The target is a DUF4031 domain-containing protein from Pseudomonadota.

Target sequence: MAVYVDDAAIVWKGKPRFHLSADSVDELHGFAQAVGINRCWYHAGARHPHYDITEPQRATAIANGAIAVSQRELMQVARRINRNSVSGNAR

Starting binder sequence: SRAARRFIRRSIRILRRLRREARRYGRLAQRAKRLGLRGRKRRYAREAKRAFAEADYTIDAALDVAPPSDVRTSHRLLRIIYEIHYAMKDAEQ

However plausible they seem, the structures and binding effects described here were all computed, not measured.

## Trial 1: L78K

The substitution L78K, in binder helix 3, gave a far poorer predicted binder than the starting design. The leucine had rested against target Q71, R72 and M75, whereas the lysine variant could not be placed reliably on the target. A positive charge was probably ill suited to a spot between a methionine and an arginine.

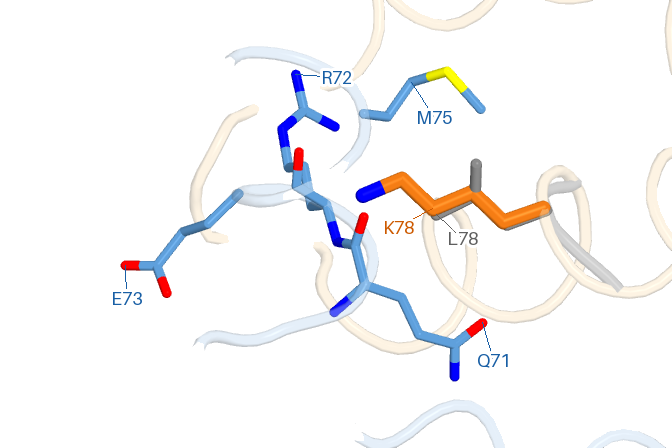
L78K laid onto the earlier design's pose, with the old side chain gray, the new one orange and target Q71, R72, E73 and M75 blue. Only one of the repeated predictions is pictured each time, with dashes for its possible hydrogen bonds; a bond that most other predictions lack is treated as absent in the text.

## Trial 2: D60E

Predicted affinity decreased with D60E, in binder helix 2. Glutamate preserved the salt bridges to target R47 and R79 but lost the aspartate's packing against R47 and its hydrogen bond to target H48. With the charge unchanged, the exact placement of the carboxylate seemed to matter.

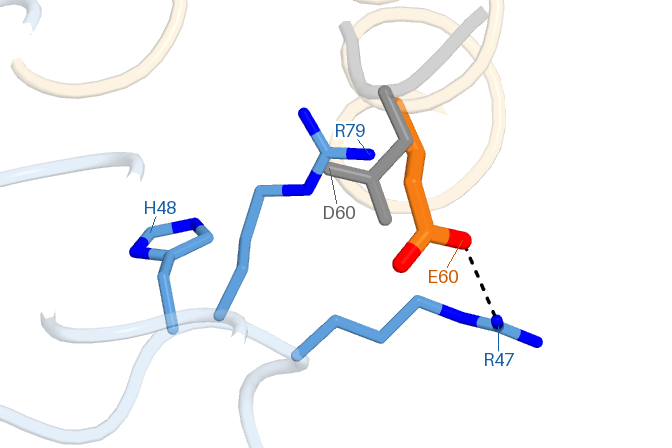
D60E with target R47, H48 and R79.

## Trial 3: F52R

F52R, also in helix 2, had a strongly negative predicted effect. The phenylalanine had only grazed target A46, yet with arginine no dependable binding arrangement emerged. So faint a contact did not explain the loss, although the added charge may have been unwelcome near target R47.

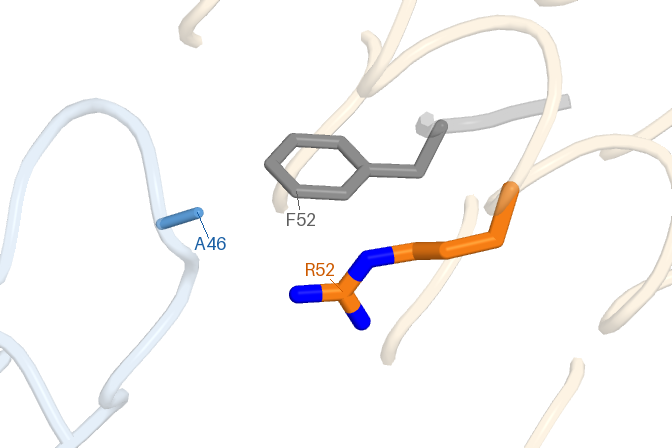
F52R beside target A46.

## Trial 4: E83Q

E83Q, in helix 3, produced a better predicted binder, which became the best design so far. Glutamate and glutamine both merely brushed target I10, so the contacts left the gain unexplained. Removing a charge from the rim of the interface may have lowered the cost of displacing water there.

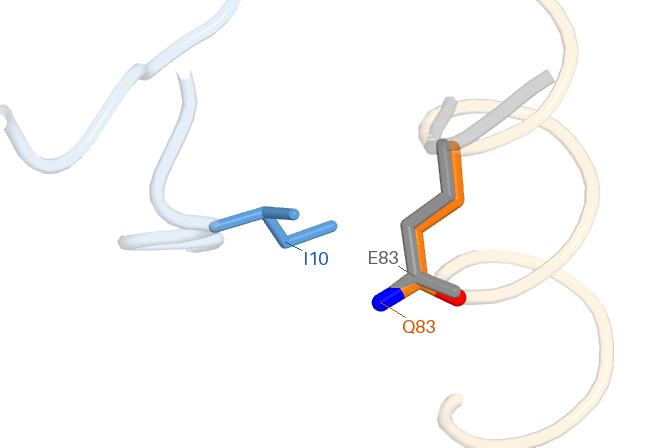
E83Q beside target I10.

## Trial 5: Y82W

With Y82W, in helix 3, predicted affinity increased greatly, and the substitution was carried forward alongside E83Q. Tryptophan retained the tyrosine's packing against target I10, H19 and M75, extended it to H50 and formed a hydrogen bond to Q71. Nearby, binder H85 switched its hydrogen bond from target H43 to H50, and binder Y86 settled against target H19. The larger ring probably filled this partly nonpolar site more completely.

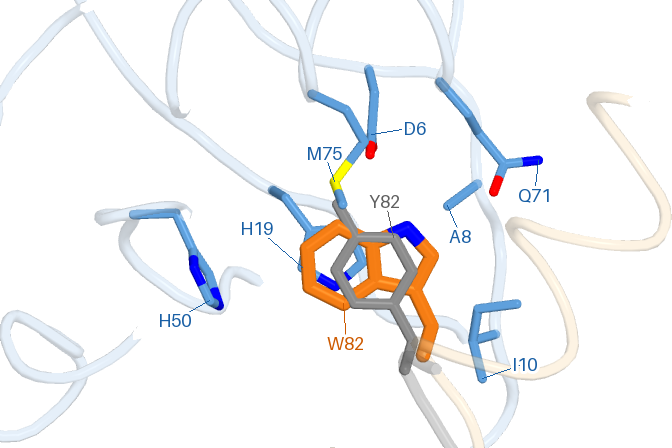
Y82W among target residues including I10, H19, H50, Q71 and M75.

## Trial 6: P68W

P68W, in the loop between binder helices 2 and 3, gave a poorer predicted binder than the best design so far. Proline had lain against target R72, but tryptophan found no lasting partner. Despite new packing elsewhere, binder D56 lost its hydrogen bonds to target H48 and the R47 backbone, suggesting that the altered loop shifted helix 2.

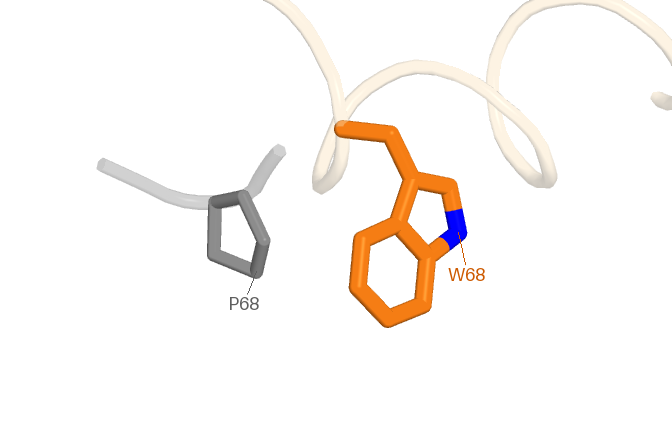
P68W, with the old binder laid onto the new pose and no target residue near enough to draw.

## Trial 7: A66S

The predicted effect of A66S, in the same loop, was negative. The alanine's backbone had formed a hydrogen bond with target R72, while serine made no persistent contact. Binder L63 and P67 gained packing, but binder D56 and D60 both lost their hydrogen bonds to target H48. Even a small change here appeared to reseat helix 2.

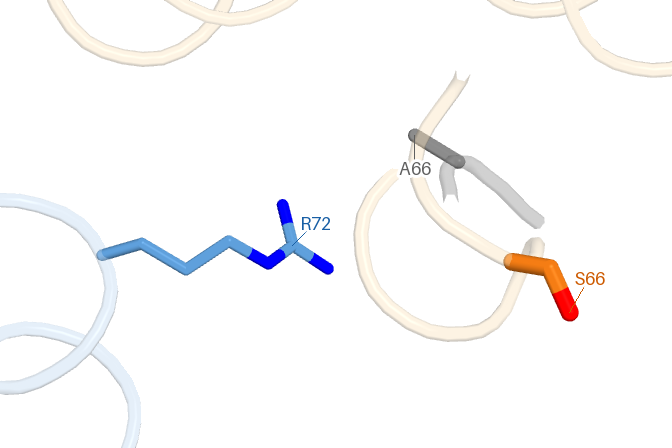
A66S with target R72.

## Trial 8: A66R

Predicted affinity also decreased with A66R. As with serine, the backbone bond to target R72 disappeared, along with the bonds from binder D56 and D60 to target H48. Since a small neutral residue and a long charged one behaved alike, a loop conformation favored by alanine was a likelier explanation than charge repulsion alone.

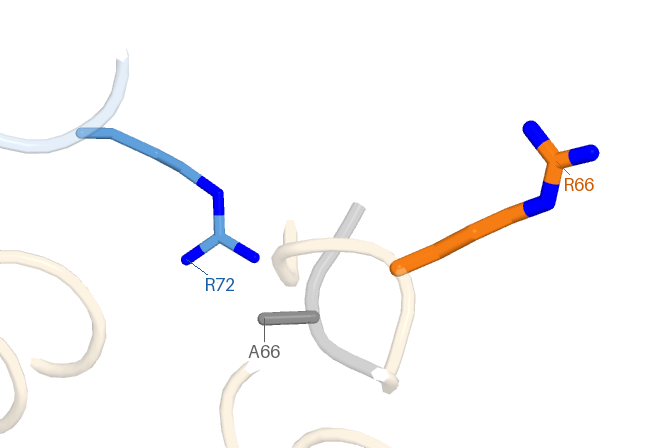
A66R with target R72.

## Trial 9: D60M

D60M, in helix 2, yielded a poorer predicted binder. Methionine lay against target R47 and R79 but could not reproduce the aspartate's salt bridges to them, and the hydrogen bond to target H48 vanished. Glutamate had lost that bond too, suggesting that the site called for aspartate's particular hydrogen-bonding geometry.

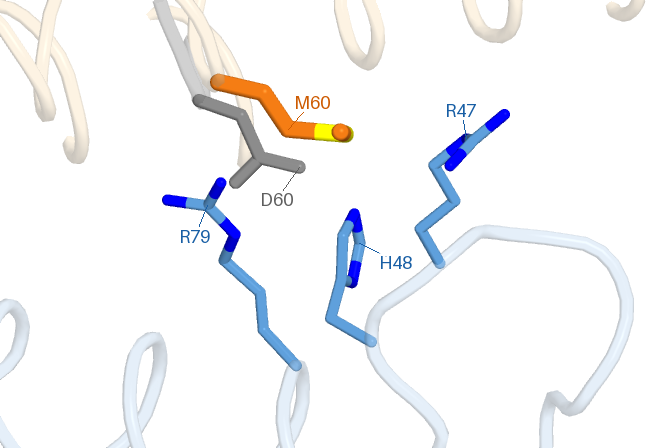
D60M with target R47, H48 and R79.

## Trial 10: D90K

With D90K, near the end of helix 3, predicted affinity decreased sharply. Aspartate had both packed against target W12 and hydrogen-bonded to it, whereas lysine scarcely reached it. Lysine's charged amine cannot accept a hydrogen bond from tryptophan, and it may also have been repelled by target K13.

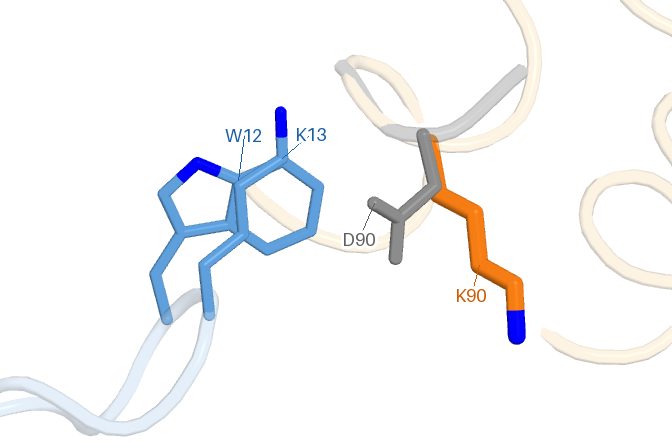
D90K with target W12 and K13.

## Trial 11: I81Y

I81Y, in helix 3, had a positive predicted effect and joined E83Q and Y82W in the best design so far. Isoleucine had made only glancing contact with target M75, while tyrosine packed against it and hydrogen-bonded to target H48. A nonpolar ring with a polar tip apparently served both partners, outweighing the contacts that binder S74 and L78 lost with target R72.

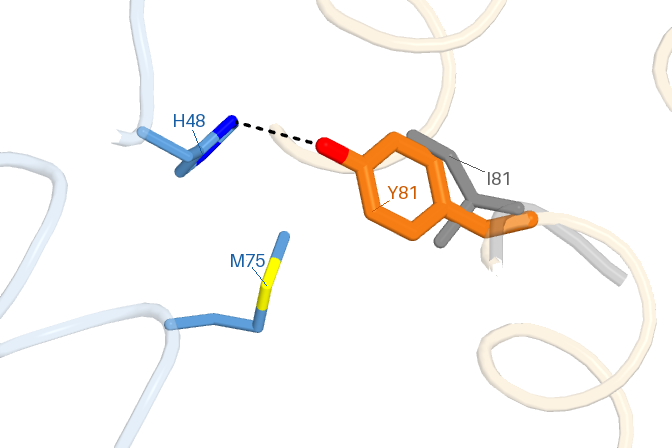
I81Y with target H48 and M75.

## Trial 12: D64E

D64E, in helix 2, left predicted affinity essentially unchanged and was not kept. Either acid formed a salt bridge with target R79. Unlike binder position 60, this site seemed to accept a carboxylate at either length.

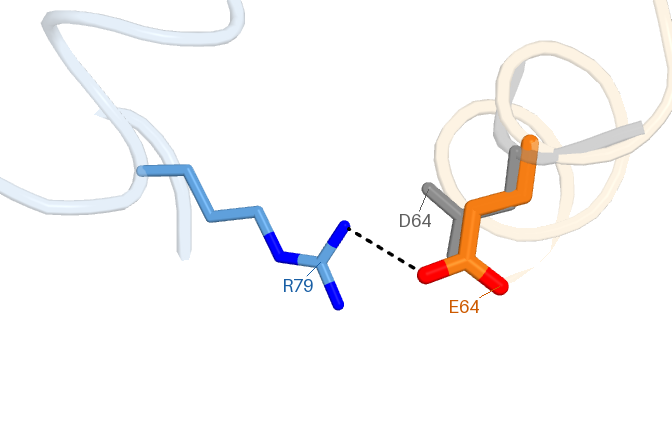
D64E with target R79.

## Trial 13: L63E

The predicted effect of L63E, in helix 2, was about neutral, so leucine stayed. Glutamate kept the backbone hydrogen bond to target R72 and exchanged packing against target M75 for packing and a salt bridge with R72. Among other changes, binder W82 lost its hydrogen bond to target Q71, and the gains and losses plausibly cancelled.

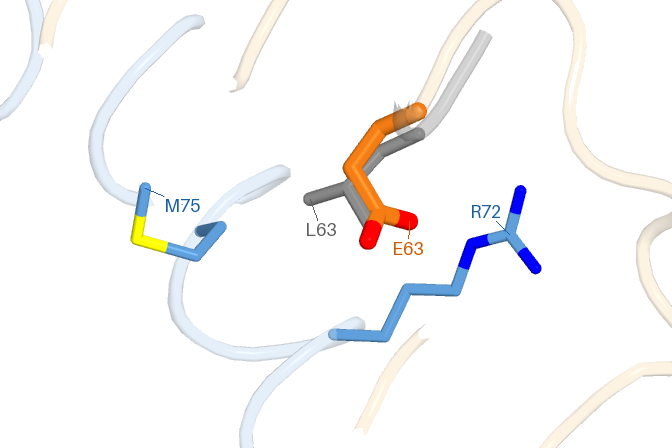
L63E with target R72 and M75.

## Trial 14: H85Y

H85Y, in helix 3, gave a comparable predicted binder and was not carried forward. Like histidine, tyrosine lay against target H43 and D52 and hydrogen-bonded to target H50 and D52. Its added packing against H50 brought no evident benefit, so either polar aromatic residue seemed adequate.

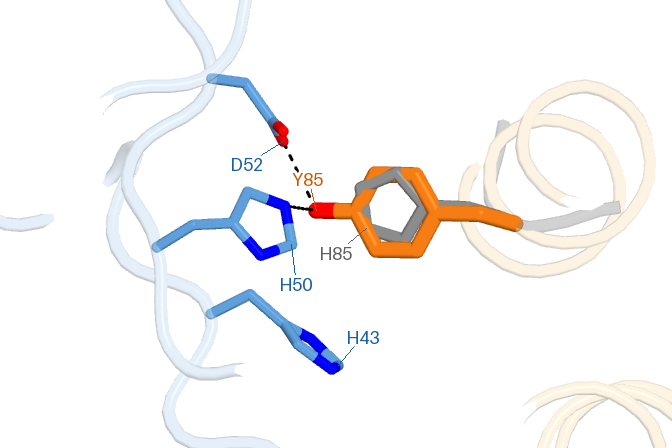
H85Y with target H43, H50 and D52.

## Trial 15: S74P

Predicted affinity held about level with S74P, early in helix 3, and serine was retained. Proline pressed against target R72, which serine had only skimmed, and the backbone of binder P67 gained a hydrogen bond to that arginine. Binder P68 lost its own contact with it, so the interactions appeared mainly to be redistributed.

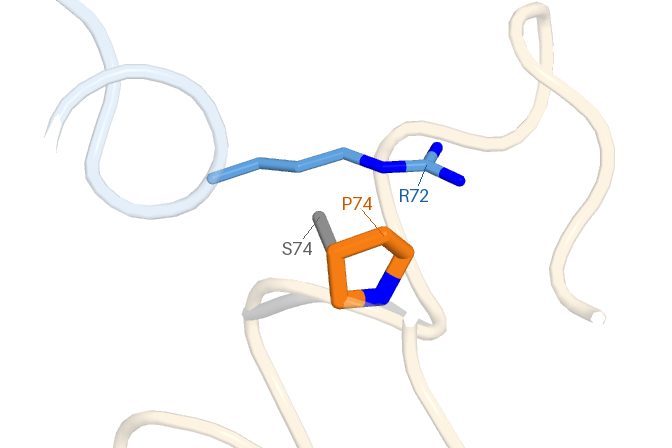
S74P with target R72.

## Trial 16: F52H

F52H, in helix 2, had no appreciable predicted effect and was set aside. In the best design so far, phenylalanine leaned on target H43, which histidine touched only lightly. Together with the arginine result in an earlier design, this hinted that a largely uncharged ring mattered more than that contact.

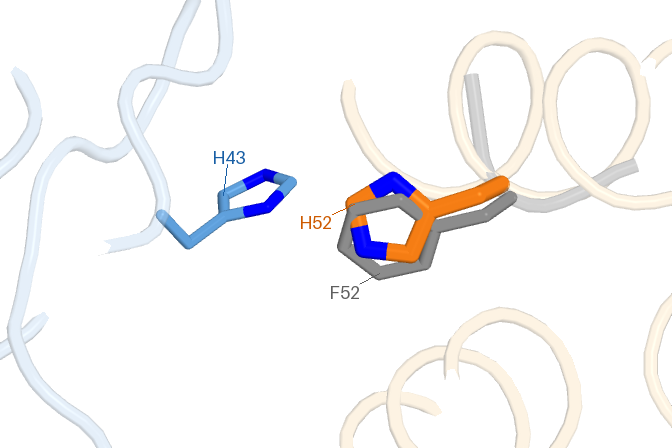
F52H with target H43.

## Trial 17: Y57E

Y57E, in helix 2, made a roughly equivalent predicted binder and was not adopted. Both side chains rested against target R47. Glutamate formed no salt bridge with it, which may explain why the complementary charge offered no advantage.

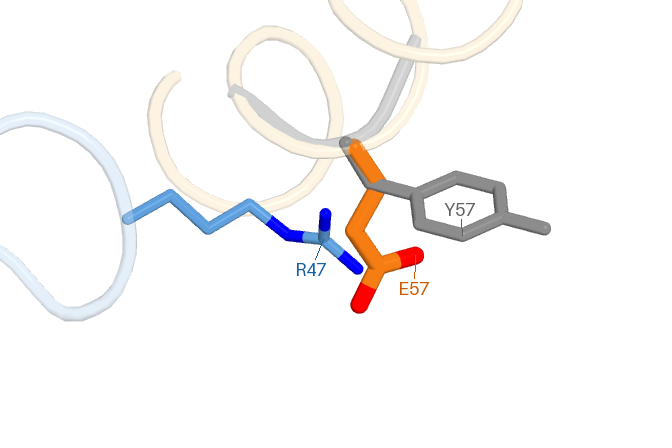
Y57E with target R47.

## Trial 18: H75Q

With H75Q, in helix 3, predicted affinity remained much the same, and histidine stayed. Neither residue did more than graze target Q71, consistent with a peripheral position that contributed little.

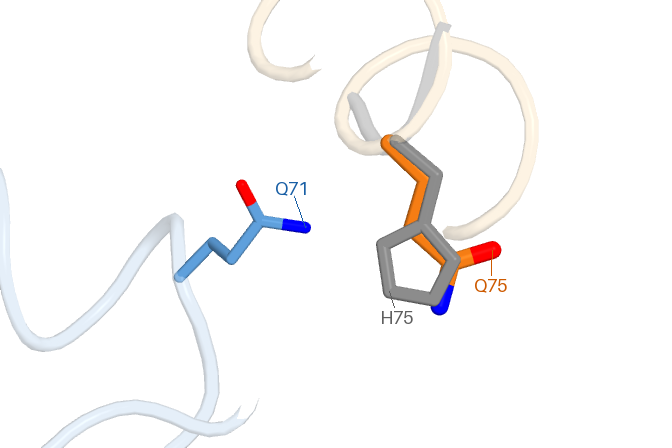
H75Q with target Q71.

## What the predictions favor

The best design overall combined E83Q, Y82W and I81Y and was a far better predicted binder than the starting design.

Final binder sequence: SRAARRFIRRSIRILRRLRREARRYGRLAQRAKRLGLRGRKRRYAREAKRAFAEADYTIDAALDVAPPSDVRTSHRLLRIYWQIHYAMKDAEQ

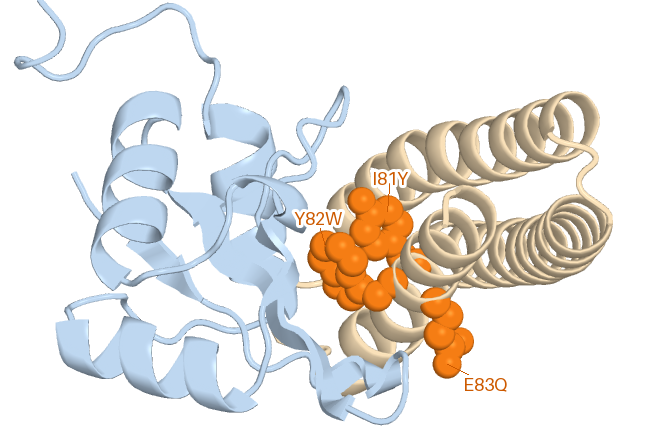
The whole final complex, with the target pale blue, the binder pale orange and the side chains that differ from the start as orange spheres.

Along binder helix 3, the predictions favor aromatic side chains that both pack and form hydrogen bonds. Tryptophan suits position 82, against target I10, H19, H50 and M75, tyrosine at 81 links target M75 and H48, and either histidine or tyrosine serves at 85. Leucine is favored at 78, glutamine over glutamate at 83, and aspartate at 90, facing target W12 and K13. Binder Y86 and K89 also engage target W12 and D52 in the modelled complex, though neither was varied.

Along helix 2, the predictions favor acids facing target R47 and R79: aspartate at 60, where it also bonds to target H48, and either acid at 64. An aromatic ring suits binder position 52, while 57, 63, 74 and 75 tolerated the alternatives tried. The changes to avoid, on these predictions, are positive charges at binder positions 52, 78 and 90, longer side chains at 60, and replacements of the loop residues A66 and P68, which hold target R72.